# Mutating a minibinder against a TetR family regulator

The target was a bacterial TetR family transcriptional regulator.

Target sequence: MRTSNKTKILDAAVRVINRDGVRAVTFESVSSESGLTRGGLLYHFPSREALLRGIDEHLVQAWEASMQQLLDVPAGQASAVERHAAYMRVSAHSATRAELIFMLESVQPDSDVAPWSEAMARWAPPPPRSGEADPAVWDNFIARLAADGLWVYEGMYNGRIDEDVRAGIAQRLMAMLRAQAE

Starting binder sequence: SDPEDAAIGHSSFFGALEIKKNGASKAQIRRVIRLLEFNKKRTKDEELKRLIKKVIEFLKKMLEK

All structures and effects on binding were computed with a model, and none was measured.

## Helix 1 and its neighbors

In the F13→M, L51→R candidate, the binder's predicted hold on the target was weaker. In the starting design, F13 lay against target L100, M103, L104 and M156, and L51 against I101, L104 and E105. The candidate could not be placed reliably, but losing a ring or adding a charge may have suited this largely nonpolar surface poorly.

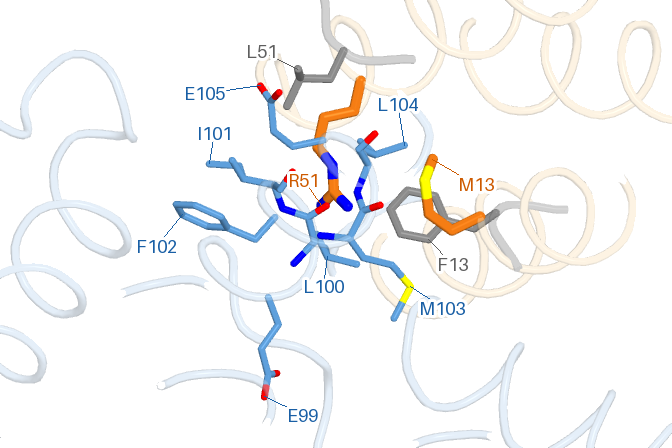
F13→M and L51→R overlaid on the earlier pose near target L100, I101 and L104, with old side chains gray, new ones orange and target residues blue. Here and below, any dashes link polar atoms that lie close in one sampled model; the discussion ignores those that don't recur across predictions.

The K20→F candidate lost predicted affinity. Binder K20 had hydrogen-bonded to the backbone of target S106, V107, Q108 and S111. Phenylalanine cannot donate such bonds, a likely reason for the loss, although its own position was uncertain.

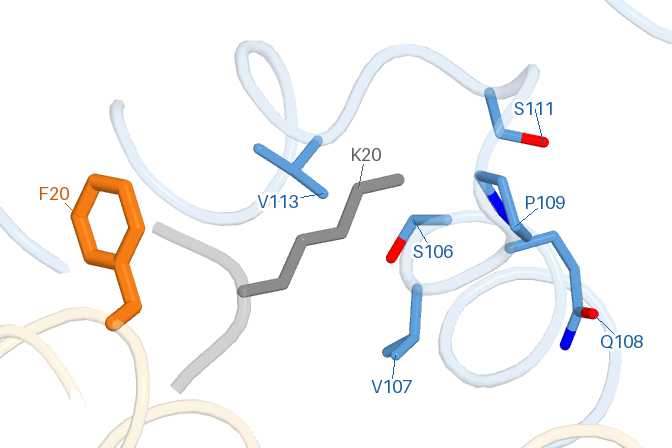
K20→F overlaid on the earlier pose near target S106, V107, Q108 and S111.

## Helix 2 and the following loop

For N39→Y, the prediction was little change in binding, and the starting design remained the running best. Binder N39 had touched target M156 and hydrogen-bonded to Y157. Tyrosine rested against both without that bond, so packing may have compensated for it.

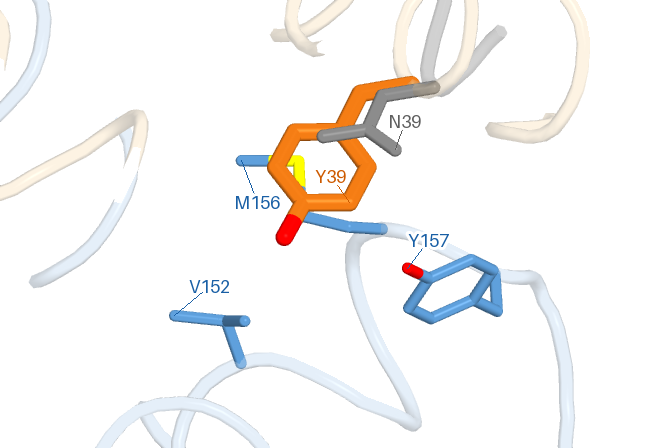
N39→Y beside target V152, M156 and Y157.

With H10→F, F38→I and T43→S, the binder's modelled hold was weaker. H10 had lacked a steady partner, F38 had leaned on target Y157, and T43 had bonded to the backbone of M156. No dependable structure emerged to show which mutation mattered.

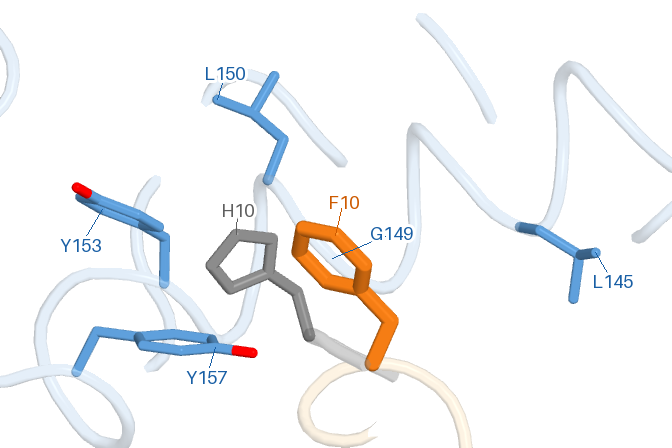
H10→F near target L145, Y153 and Y157.

The E18→A, K44→A candidate lost computed affinity. Binder E18 had made no lasting target contact, while K44 had rested on target N158. Shortening the lysine may have removed that support, but the pose was unresolved and an effect of E18→A could not be excluded.

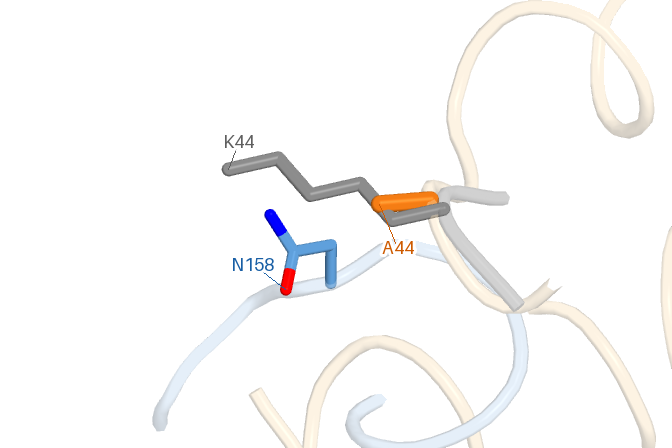
K44→A overlaid on the earlier pose beside target N158.

## Along helix 3

For K54→A, the prediction was reduced binding. Binder K54 had lain against target Q108. The new complex was uncertain, but alanine probably lacked the reach to replace lysine's long, charged side chain.

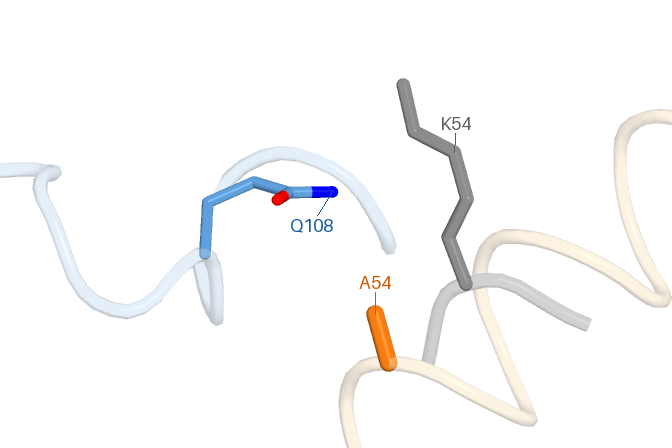
K54→A beside target Q108.

In the L17→I, K54→M candidate, the predicted hold was weaker. Binder L17 had touched target V107 and V113, and K54 had met Q108. Methionine keeps much of lysine's length, so the missing charge may have mattered, though the second mutation and an unreliable pose left this open.

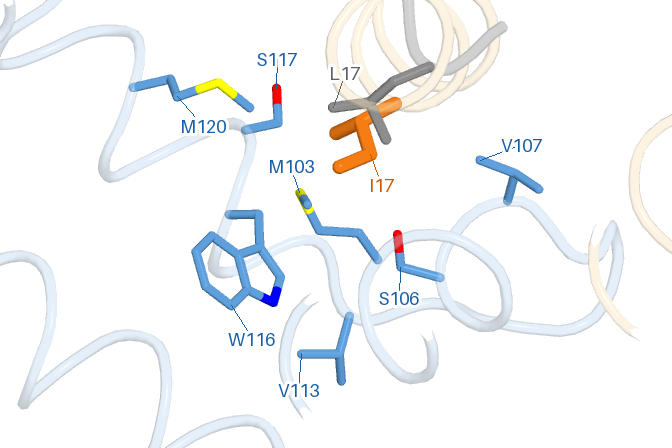
L17→I among target M103, V107 and V113.

The R50→H, L51→I, F58→V candidate lost modelled affinity. Binder R50 had sat against the like-charged target R23, L51 against I101, L104 and E105, and F58 against V107 and P109. Losing the ring at 58 may have outweighed any relief of repulsion, but the new contacts could not be established.

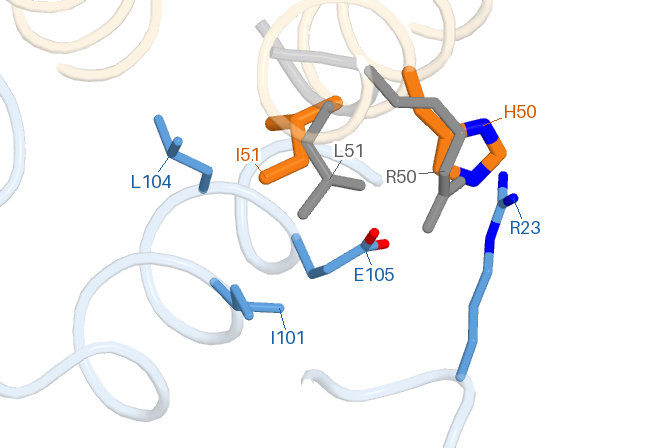
L51→I and R50→H near target R23, I101, L104 and E105.

## The rim and the loop

For E4→D with L35→Q, the prediction was enhanced binding, and this candidate became the running best. Neither original binder residue had a steady target contact. D4 still had none, and Q35 only grazed target Y157, so the contacts did not explain the gain.

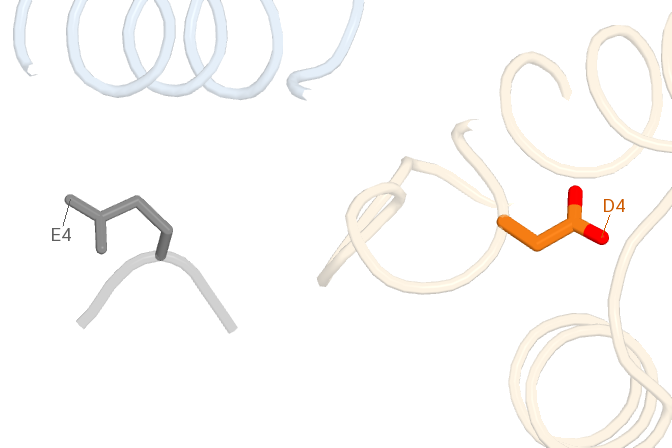
E4→D, with the old binder overlaid on the new pose and no target residue close enough to draw.

With T43→Q added, the binder's computed hold was stronger, and the mutation was carried forward. Threonine had hydrogen-bonded to the backbone of target M156, whereas glutamine bonded to that of G155. Binder E47 also gained a salt bridge with target R23. The longer side chain may have let the loop and the start of helix 3 settle more favorably.

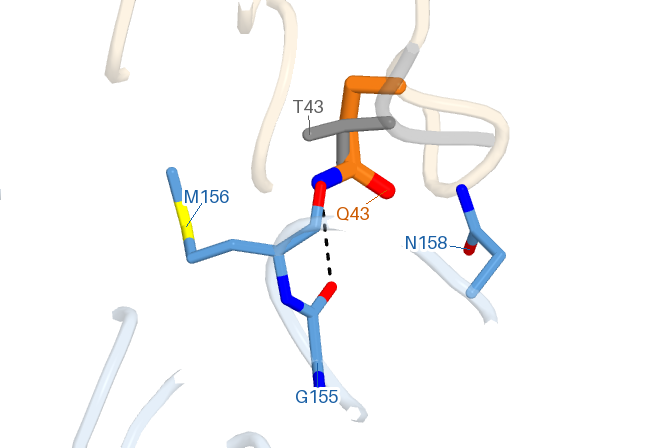
T43→Q beside target G155, M156 and N158.

## The aromatic pair on helix 1

The F14→V, R42→F candidate lost a great deal of predicted affinity. Binder F14 had nestled among target M103, M120, D148, W151 and V152, while valine only brushed D148. Binder R42 had touched Y157 and made a backbone hydrogen bond to N158, which F42 scarcely reached. Emptying the pocket around F14 was a plausible cause, though both sites lost contacts.

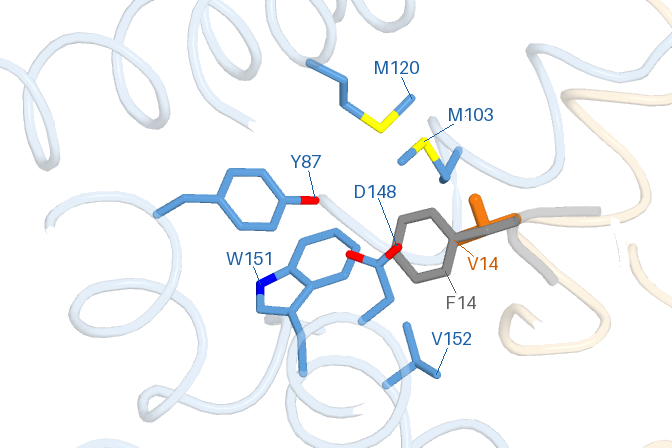
F14→V among target M103, M120, D148, W151 and V152.

For F13→Y, F14→W and K54→L together, the prediction was sharply reduced binding. Both binder phenylalanines had occupied a mostly nonpolar surface around target M103 and V152, and K54 had touched Q108. The larger, more polar rings may have fitted badly, but no trustworthy pose was found, and the lysine's charge was also gone.

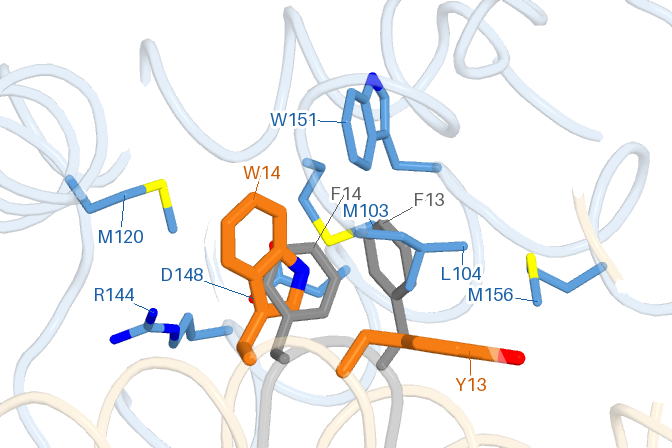
F14→W and F13→Y near target M103, L104, D148 and W151.

In the F13→H, L51→E candidate, the expected hold was far weaker. Binder F13 and L51 had both covered target L104 and nearby hydrophobic residues. Although the new arrangement was unclear, burying polar groups there was probably costly, and glutamate may also have repelled target E105.

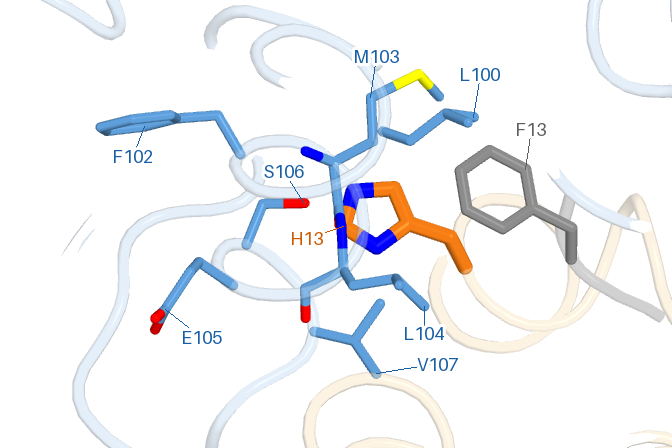
F13→H overlaid on the earlier pose near target L100, M103 and L104.

## Around target residues 103 to 113

The L17→I, F38→I, L51→V candidate gained predicted affinity and became the running best. Binder I17 met target M103 in place of V107 and V113, I38 gave up a faint contact with Y157, and V51 kept L104 and E105 but left I101. Binder K54 gained a salt bridge with target E105, which may have helped. L17→I and F38→I had each appeared in a losing combination, a reminder that a group's outcome need not describe each member.

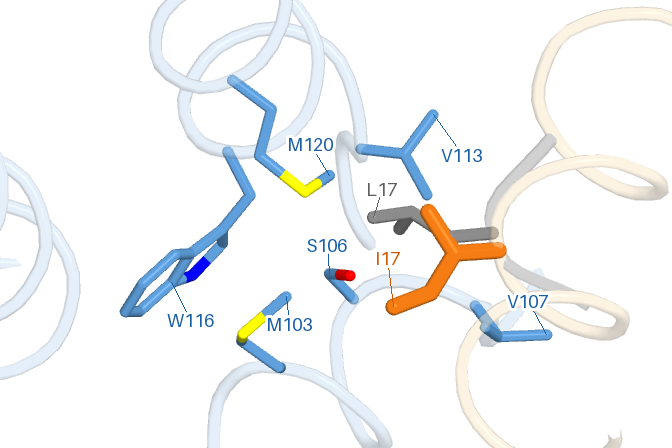
L17→I near target M103, V107, V113 and M120.

For R50→N with F58→Y, the prediction was enhanced binding, and both joined the running best. Binder N50 made no steady contact, ending the close approach of a positive charge to target R23. Y58 kept an aromatic ring against target V107 and P109, which the earlier valine could not offer. Relieving repulsion while preserving that packing was a reasonable explanation, though neither mutation was tested alone.

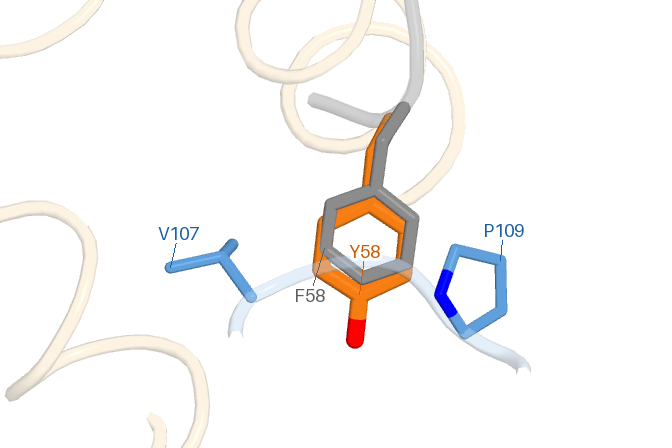
F58→Y beside target V107 and P109.

## The loop and the adjoining hydrophobic face

In the A7→K, Q43→T candidate, the modelled hold was weaker. Binder position 7 had no steady partner before or after, and threonine kept the bond to the backbone of target G155. That bond alone therefore seemed insufficient to explain glutamine's earlier advantage. The cost may have arisen elsewhere, as binder F14 lost target M103 and binder R42 lost its backbone bond to N158.

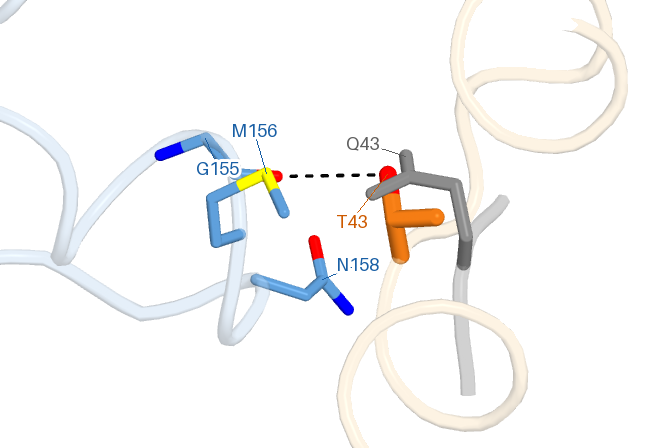
Q43→T beside target G155, M156 and N158.

The F13→M, I17→Y candidate lost computed affinity. Binder M13 retained all of phenylalanine's partners, while Y17 added target W116, S117 and M120 and bonded to the backbone of V113 and S117. Binder R42 lost its bond to target N158, but the contacts did not clearly explain the result. Both candidates carrying F13→M fared worse, suggesting that a flexible chain was a poor substitute for the ring.

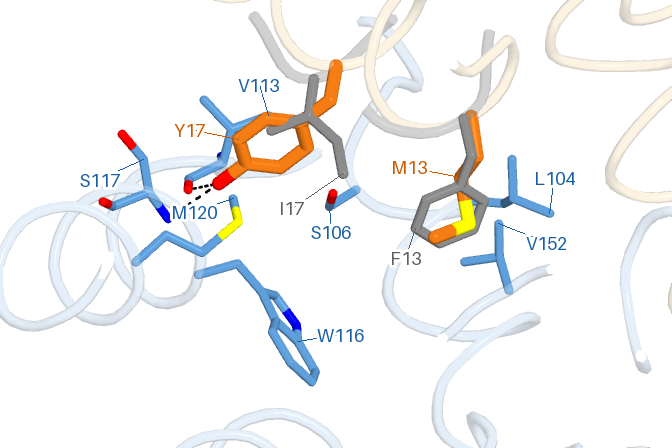
F13→M and I17→Y near target L104, V113, W116, S117 and M120.

For E47→N with L48→R, the prediction was greatly reduced binding. Binder E47 had formed a salt bridge with target R23 and hydrogen bonds to the backbone of V22 and R23, while L48 had covered L100 and I101. The candidate had no well-defined placement. Removing the acid and putting a positive charge on a nonpolar patch could both have contributed.

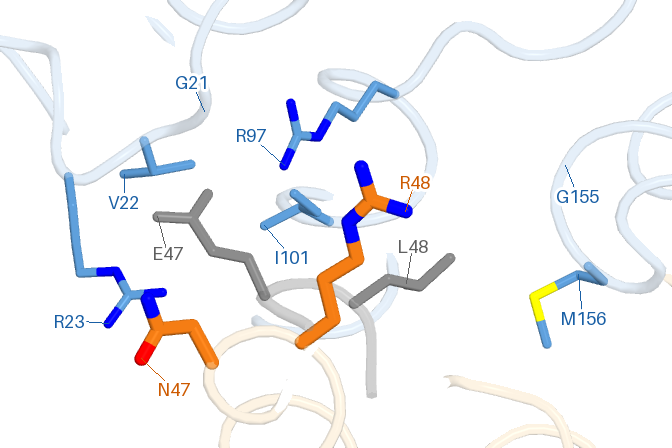
L48→R and E47→N overlaid on the earlier pose near target V22, R23, R97 and I101.

## The whole interface

The best design overall carried E4→D, L17→I, L35→Q, F38→I, T43→Q, R50→N, L51→V and F58→Y. It was predicted to bind far better than the starting design, with a confidently modelled interface.

Final binder sequence: SDPDDAAIGHSSFFGAIEIKKNGASKAQIRRVIRQLEINKKRQKDEELKNVIKKVIEYLKKMLEK

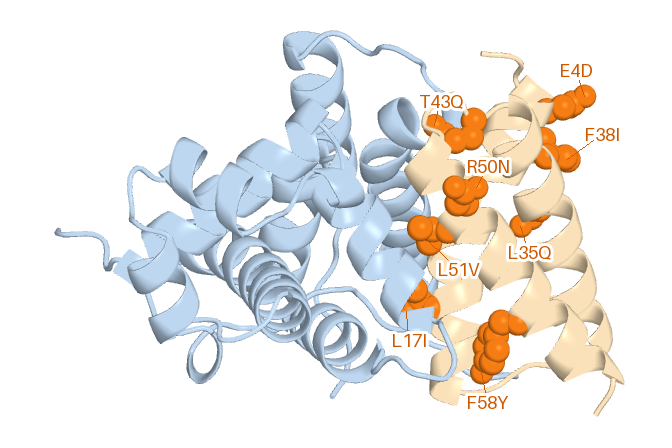
The final complex, with the target pale blue, the binder pale orange and side chains that differ from the start as orange spheres.

The predictions favored a hydrophobic center, with binder F13 and F14 against the target surface around M103, W151 and V152. Aliphatic side chains at binder positions 17, 48, 51, 52 and 55 extended this face, and an aromatic ring at 58 covered target V107 and P109.

Around that center, they favored polar groups with matching partners: binder K20 for the target backbone at S106, V107, Q108 and S111, acids at 45 and 47 for target R97 and R23, and K54 for target E105. Glutamine was preferred to threonine at binder position 43, the only gain traced to a single mutation, and the best design had a neutral residue at 50.

The predictions argued against replacing K20 with a nonpolar ring or trimming K54 to alanine. With less certainty, because the mutations came in groups, they also argued against replacing F13 or F14, removing the acid at 47, or placing a charge at binder positions 48 or 51.